Client: The target is a carboxymuconolactone decarboxylase family protein from Corynebacterium: MSSDSAVPAYRTTTQYKALVNMLKTVRAGIRDSGLDKSTAELMNLLSSSINGCEACWVTHAREARRVGVDEQKMQILQYMEPRAAIRHEVFSASEQAALYFAFAFTVPAEDLISEARREASRYFSSEQLTAMEWLTIAINSFNRITIAHEDDADA

The starting binder is: SKRRQRREDKEQIREVFVKLFEQFDKAGSALDDAAMQKFFDDAEKSLKSLKQPPSVVKEALEQLKLLKKAYEGKLAARKKLQ

Predicted structure:
Amino acid sequence: MSSDSAVPAYRTTTQYKALVNMLKTVRAGIRDSGLDKSTAELMNLLSSSINGCEACWVTHAREARRVGVDEQKMQILQYMEPRAAIRHEVFSASEQAALYFAFAFTVPAEDLISEARREASRYFSSEQLTAMEWLTIAINSFNRITIAHEDDADA
Amino acid sequence: SKRRQRREDKEQIREVFVKLFEQFDKAGSALDDAAMQKFFDDAEKSLKSLKQPPSVVKEALEQLKLLKKAYEGKLAARKKLQ
């Protein structure tokens, strides 16, 4: 029937399609760098929670469960204040560093990005850091355009 | 606005879960079945008492159920080490 053809108008723009194509290269970068998929989804969840994108949260929560992310980890990211969540003992040191990286790129402040990158470099290769950087840029971009249209009102 | 309303709705839910996480943190290694059950019972009661749309409360209760299952597994694993 026609329900699958009811794509929201904002997703039919050439700019949105370009963003989706960029996401494909981001995913390839994650894969090629060897960054763990669960770590990538933790980063996506944190950024989506900070930005308040419910639809993005649902999408990435589903993916996080599929790749084996623990429910406690997900709900800490969903409900705790971000800085406290990042430091929670449920996360390994490398997970905490990745979350701090995502935080810094989502809510940048003076010296925060350089500090987070320095801490993350203790656990991640330069290729992984590049993949993490673009992952966070991508999720924030999708968070923003999705929030702008979250009421499903293309009007 | 609808976005403001959703943020306000989520804030009350967030407070219940934050309290629950604080209770688990304070219990630490002293957590046992009775304390765990009490923490989850209190959280469930709190969620059910919120003045929120039924669908919002239902979703939060499902999240609580998932979290309880995870904690039951962690506590069971710890008992095997004793």

Consultant: Every structure and every effect on binding discussed here is predicted by computation, not measured.

Client: What does R14E do to the binder?

Consultant: Computed binding goes down. In the binder's first helix, R14 lies against target Y79 and hydrogen bonds to its backbone. The mutant has no reliable placement on the target. Glutamate is shorter and cannot donate that hydrogen bond, which may explain the loss.

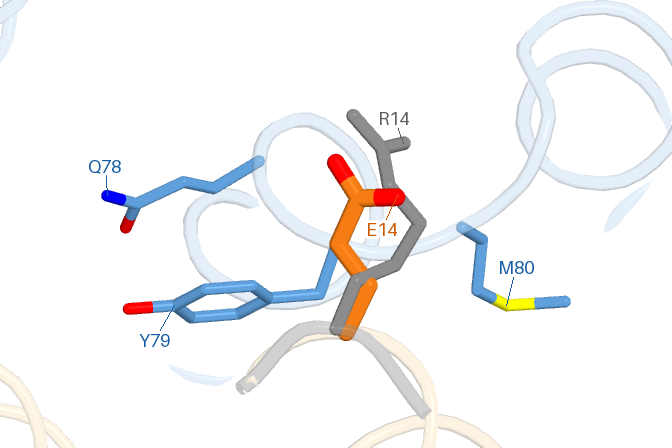
R14E near target Q78, Y79 and M80, with the old side chain gray, the new one orange and target residues blue. Only one of the repeated predictions is pictured each time, with dashes for its possible hydrogen bonds; the description keeps to bonds found in a majority of the models.

Client: And A70I, in the binder's third helix?

Consultant: It is inferior by the score. Binder A70 only grazes target D70 and E71, and with isoleucine there the prediction finds no convincing arrangement. A branched hydrocarbon is probably a poor neighbor for two acidic side chains.

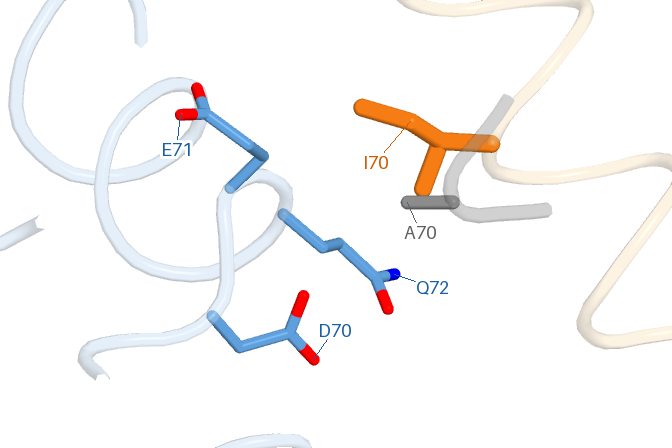
A70I beside target D70, E71 and Q72.

Client: How does K74R fare?

Consultant: It lowers computed binding. K74, also in the third helix, forms a salt bridge with target D70. Arginine keeps the positive charge, yet the complex becomes uncertain, so charge alone does not seem sufficient here.

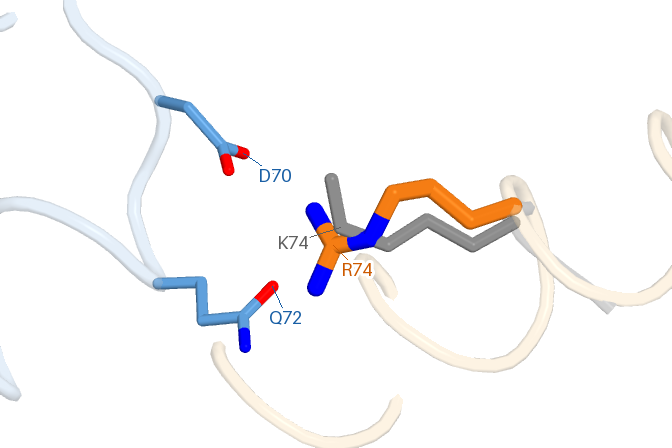
K74R laid onto the earlier design's pose, with target D70 and Q72.

Client: What about L67H?

Consultant: By the score, it is inferior to the baseline, still the starting design. Binder L67 rests against Q72 and Q75 on a target helix, whereas the mutant cannot be placed with confidence. Leucine may fit along the carbon portions of those glutamines better than a polar ring does.

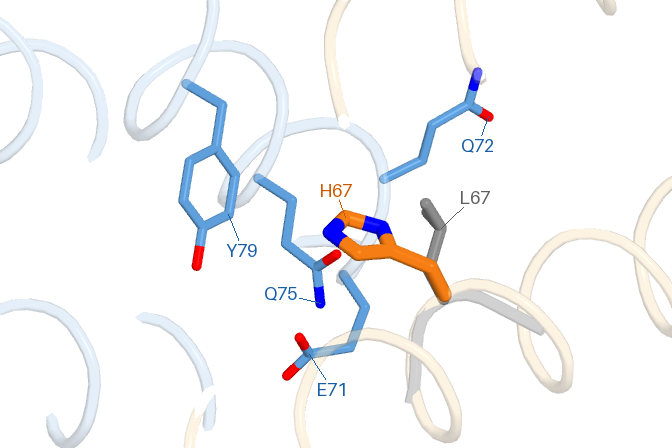
L67H laid onto the earlier design's pose, with target E71, Q72, Q75 and Y79.

Client: What happens with A70S?

Consultant: Computed binding goes up sharply, and this mutant becomes the baseline. Where alanine hardly reached the target, serine hydrogen bonds to target D70. Elsewhere, binder D25 now nestles against target H88. The likely benefit is a hydroxyl that pairs with the carboxylate while adding very little bulk.

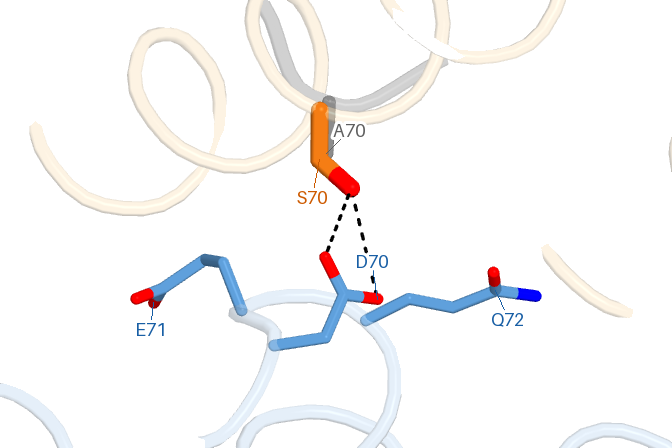
A70S with target D70, E71 and Q72.

Client: How about F21M together with L66M?

Consultant: The pair is inferior by the score. Binder F21 covers target Q75, I76, Y79 and M80, but methionine keeps only Y79. Binder M66 retains leucine's contact with target E71 and adds target R65, while binder L67 also reaches E71. Binder D25 loses its close fit with target H88, and binder Q63 its backbone hydrogen bond with target Q75. Reduced coverage at position 21 is a plausible cause, though neither change appears alone.

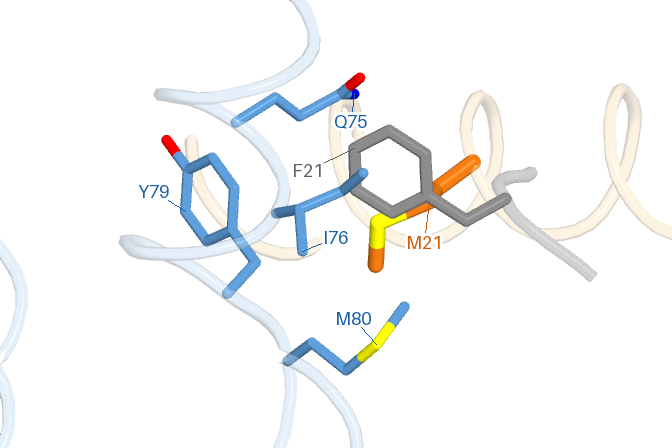
F21M with target Q75, I76, Y79 and M80.

Client: And R14T with L67Q?

Consultant: Computed binding drops steeply, with no dependable model of the complex. In the baseline, R14 leans on target Y79, and L67 on target Q72 and Q75. Threonine probably lacks arginine's reach, and glutamine makes a nonpolar contact polar, but their effects cannot be separated.

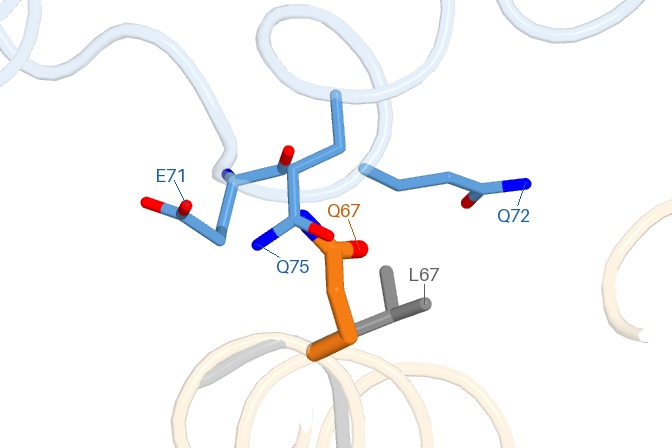
L67Q laid onto the earlier design's pose, with target E71, Q72 and Q75.

Client: What do R14P and L67K give?

Consultant: A mutant far inferior by the score. The same contacts with target Y79, Q72 and Q75 are at stake, and again no trustworthy placement emerges. Proline tends to disrupt a helix, while lysine puts a charge where leucine sat. Either could be responsible.

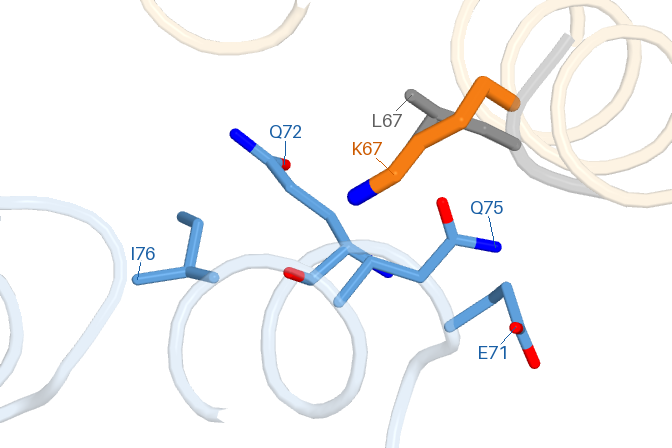
L67K laid onto the earlier design's pose, with target E71, Q72, Q75 and I76.

Client: What about F17Y plus S70R?

Consultant: Computed binding goes down a long way, and the binder's position becomes uncertain. Binder F17 sits against target Y79, and S70 hydrogen bonds to target D70. Arginine might look like a natural partner for that aspartate, but may be too large for the spot. The added hydroxyl at position 17 could also contribute.

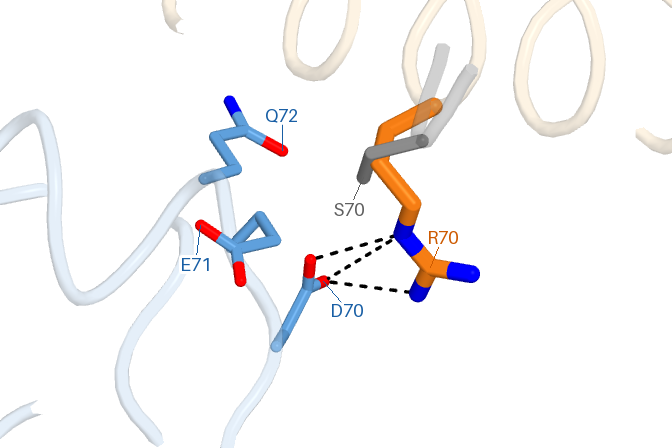
S70R with target D70, E71 and Q72.

Client: And L67E by itself?

Consultant: It is much inferior by the score. Leucine's fit against target Q72 and Q75 gives way to an unresolved complex. Glutamate would bring a negative charge near target E71, but since histidine also loses here, the shared problem is more likely the loss of leucine's nonpolar shape.

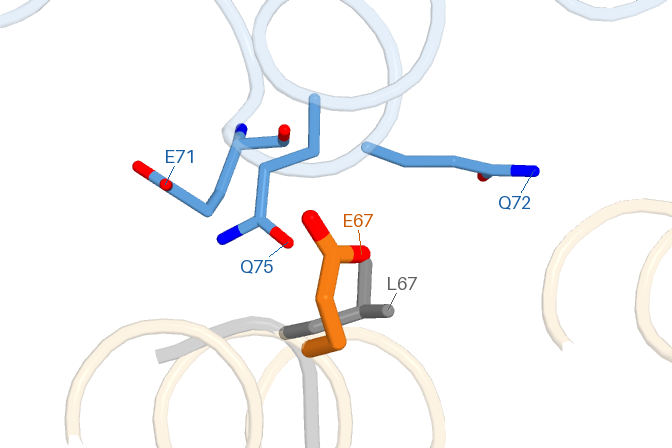
L67E laid onto the earlier design's pose, with target E71, Q72 and Q75.

Client: How does K74R behave now that the binder has S70?

Consultant: Computed binding falls heavily. In this baseline, K74 both forms the salt bridge with target D70 and hydrogen bonds to target Q72. Arginine again yields no reliable complex. Lysine's compact tip may serve these partners in a way the broad guanidinium group cannot.

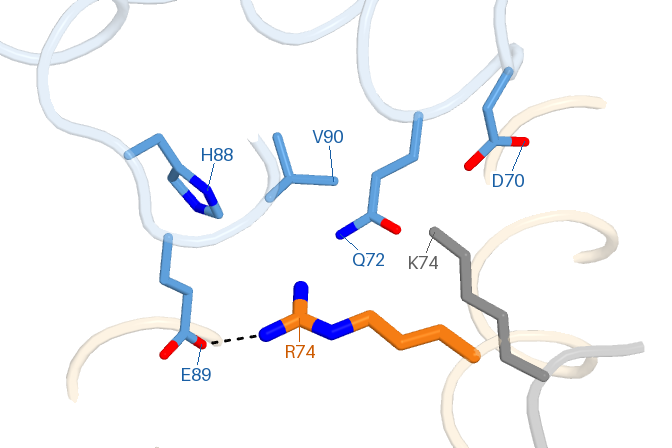
K74R with target D70, Q72, H88, E89 and V90.

Client: What does F17K do?

Consultant: The score rates it inferior. Lysine still touches target Y79, as phenylalanine did, but contacts shift around it. Binder R14 gains a hydrogen bond to the backbone of target Q78, V18 meets target Y79, and F24 meets target Q72. Meanwhile, binder D25 loses its snug contact with target H88, and Q63 its backbone hydrogen bond with target Q75. A flexible, charged chain probably supports Y79 less well than an aromatic ring.

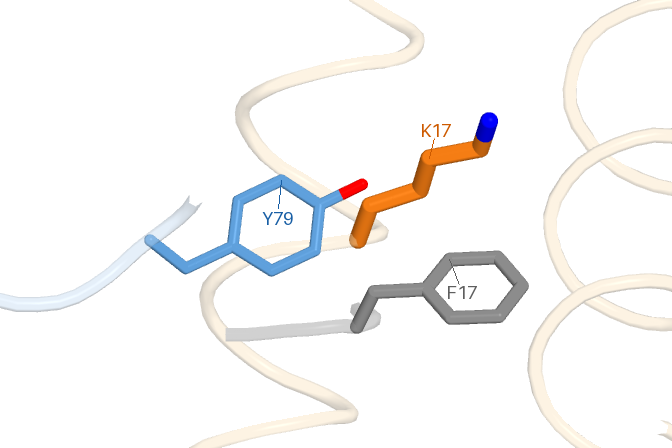
F17K with target Y79, the old binder laid onto the new pose.

Client: And S70H?

Consultant: Computed binding goes down markedly. Serine's hydrogen bond to target D70 is replaced by a complex too uncertain to read. Histidine can donate hydrogen bonds too, so size is the likelier problem, consistent with the mutants carrying isoleucine or arginine here.

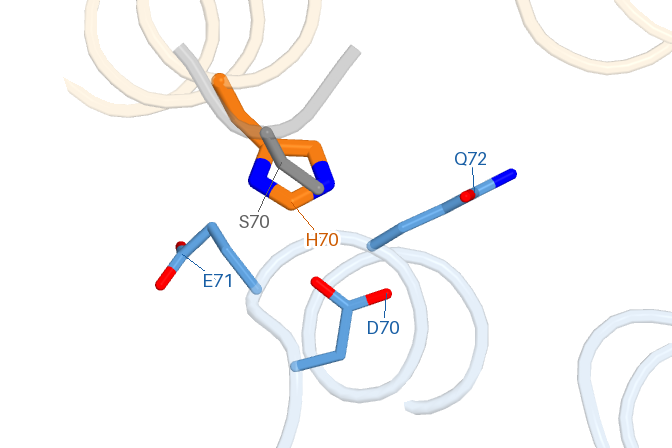
S70H with target D70, E71 and Q72.

Client: What comes of I13V with Q63E?

Consultant: This mutant is superior by the score and takes over as the baseline. In the first helix, valine keeps isoleucine's contact with target Y79. In the third, E63 gives up glutamine's hydrogen bonds with target Q75 but still lies against it. It also touches target Y79 and hydrogen bonds to Q78 and Y79. A carboxylate is a good acceptor, so those bonds may explain the gain, although the valine could share the credit.

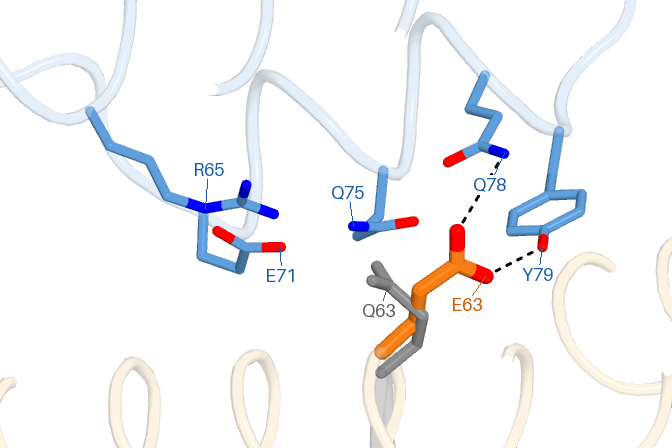
Q63E with target R65, E71, Q75, Q78 and Y79.

Client: What about F21I?

Consultant: Computed binding stays about level, so the baseline keeps F21. Isoleucine touches the same target residues that phenylalanine does in this design: Q75, I76 and M80. Binder V18 picks up target Y79 and S70 picks up target E71, while E63 stops resting on target Q75. The patch seems to need hydrophobic bulk more than an aromatic ring.

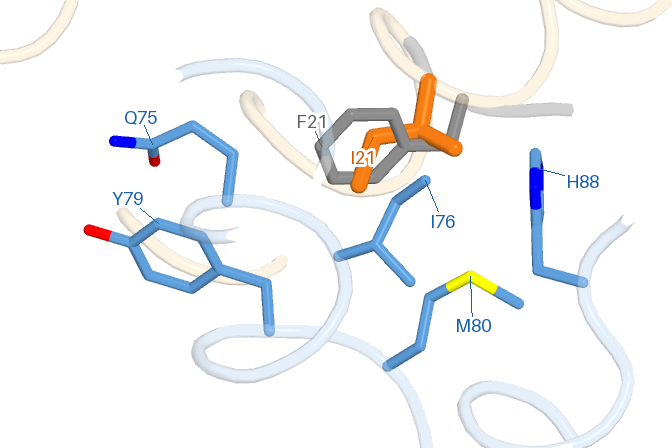
F21I with target Q75, I76, Y79, M80 and H88.

Client: And R3G combined with S70A?

Consultant: That combination is far inferior by the score. Near the binder's N-terminus, R3 hydrogen bonds to the backbones of target N51 and G52 and lies against target I147. Glycine merely brushes target E150 and D151. Binder R7 steps in, bonding to the G52 backbone and forming a salt bridge with E150, evidently without making up the loss. Alanine gives up the hydrogen bond to target D70, and binder E63 slips off target Q75. Since A70S alone helped greatly, reversing it probably hurts, which leaves the cost of R3G unclear.

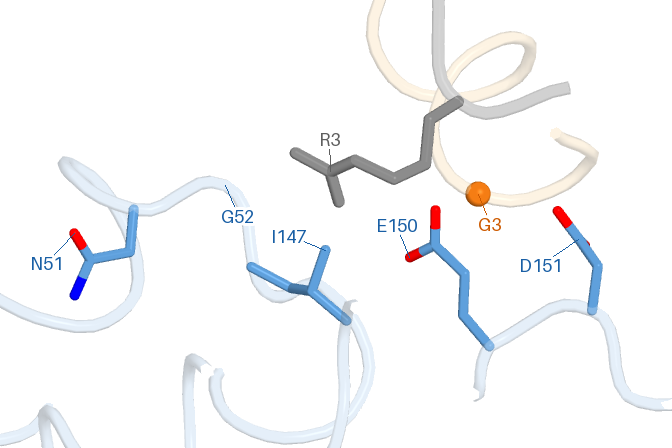
R3G with target N51, G52, I147, E150 and D151.

Client: How do F21M and L67T fare together?

Consultant: They send computed binding down sharply, leaving no credible placement. In the baseline, F21 covers target Q75, I76 and M80, and L67 touches target E71 and Q72. Threonine is shorter and more polar than leucine, and methionine covered less of its patch earlier, so both changes may weaken the fit.

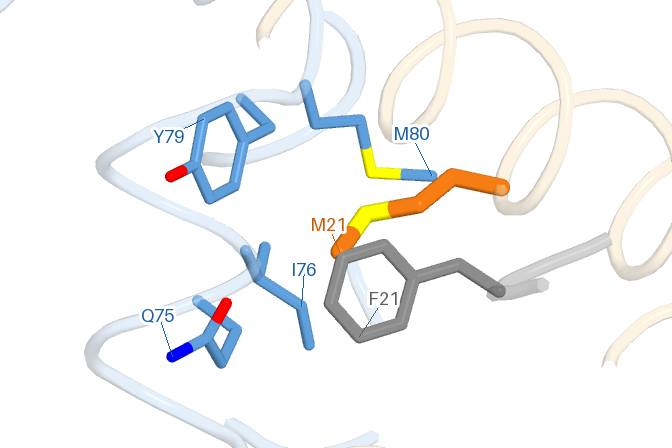
F21M with target Q75, I76, Y79 and M80.

Client: What about R3H with L66Y?

Consultant: By the score it is greatly inferior, and the complex is unresolved. Histidine may be too short to reach target N51, G52 and I147 as R3 does. Tyrosine may crowd target E71, where binder L66 rests. The pair does not reveal which matters more.

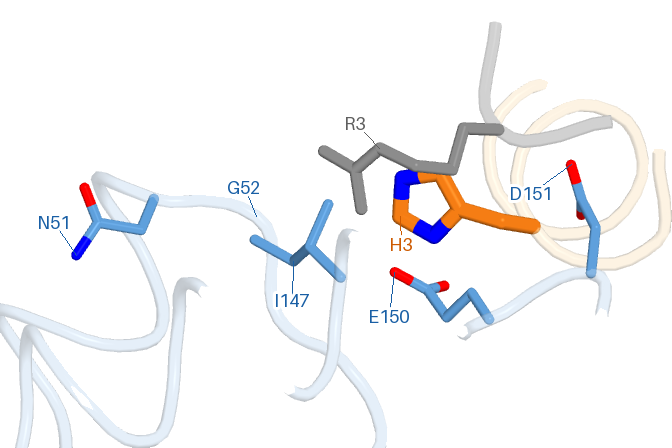
R3H with target N51, G52, I147, E150 and D151.

Client: And S49A?

Consultant: Computed binding is essentially unchanged, and the baseline stands. Position 49 is in the binder's second helix, where neither serine nor alanine makes a lasting contact with the target.

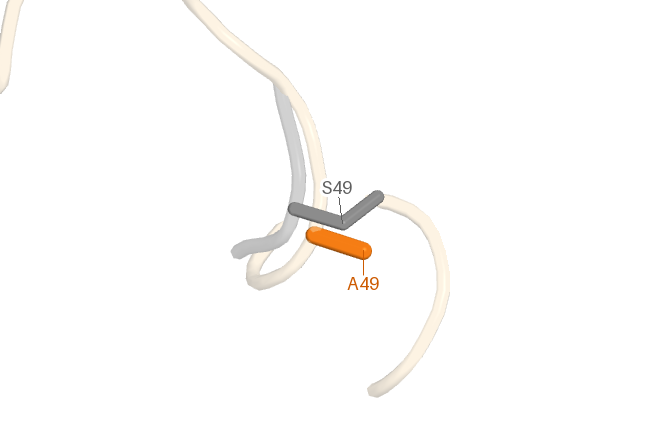
S49A, with no target residue close enough to be drawn.

Client: Which design comes out best overall?

Consultant: The one carrying I13V, Q63E and A70S. It is far superior to the start by the score, and its interface is predicted with confidence.

Its sequence is: SKRRQRREDKEQVREVFVKLFEQFDKAGSALDDAAMQKFFDDAEKSLKSLKQPPSVVKEALEELKLLKKSYEGKLAARKKLQ

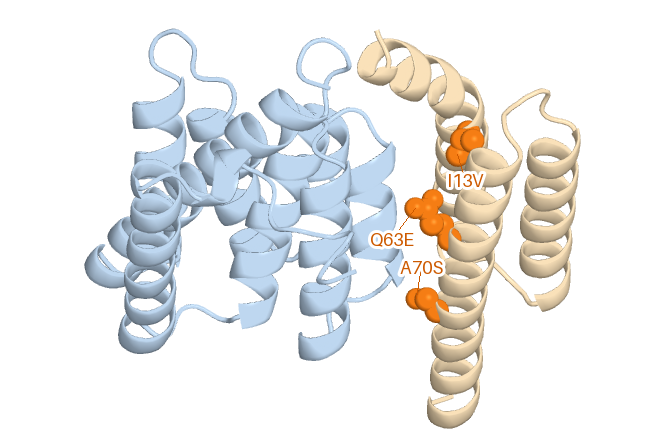
The whole final complex, with the target pale blue, the binder pale orange and side chains that differ from the start as orange spheres.

Client: So what does this target want from a binder?

Consultant: The predictions favor contacts from the binder's first and third helices. Target Y79 is a hub, met by a small hydrophobe at binder position 13, arginine at 14, phenylalanine at 17 and glutamate at 63, though the benefits at 13 and 63 are seen only together. Position 21 suits phenylalanine or isoleucine against target Q75, I76 and M80.

Around target D70, E71 and Q72, they favor a small hydrogen bond donor, serine, at binder position 70, along with leucine at 67 and lysine at 74. Binder L66 and Y71 also touch this patch. Further out, binder R3 holds the backbone of target N51 and G52, R6 and K10 pair with target E54, and D25 meets target H88, but none of these five is changed on its own.

The predictions argue against bulky side chains at binder position 70, polar or charged ones at 67, glutamate at 14, lysine at 17 and arginine at 74, even though that last swap preserves the charge.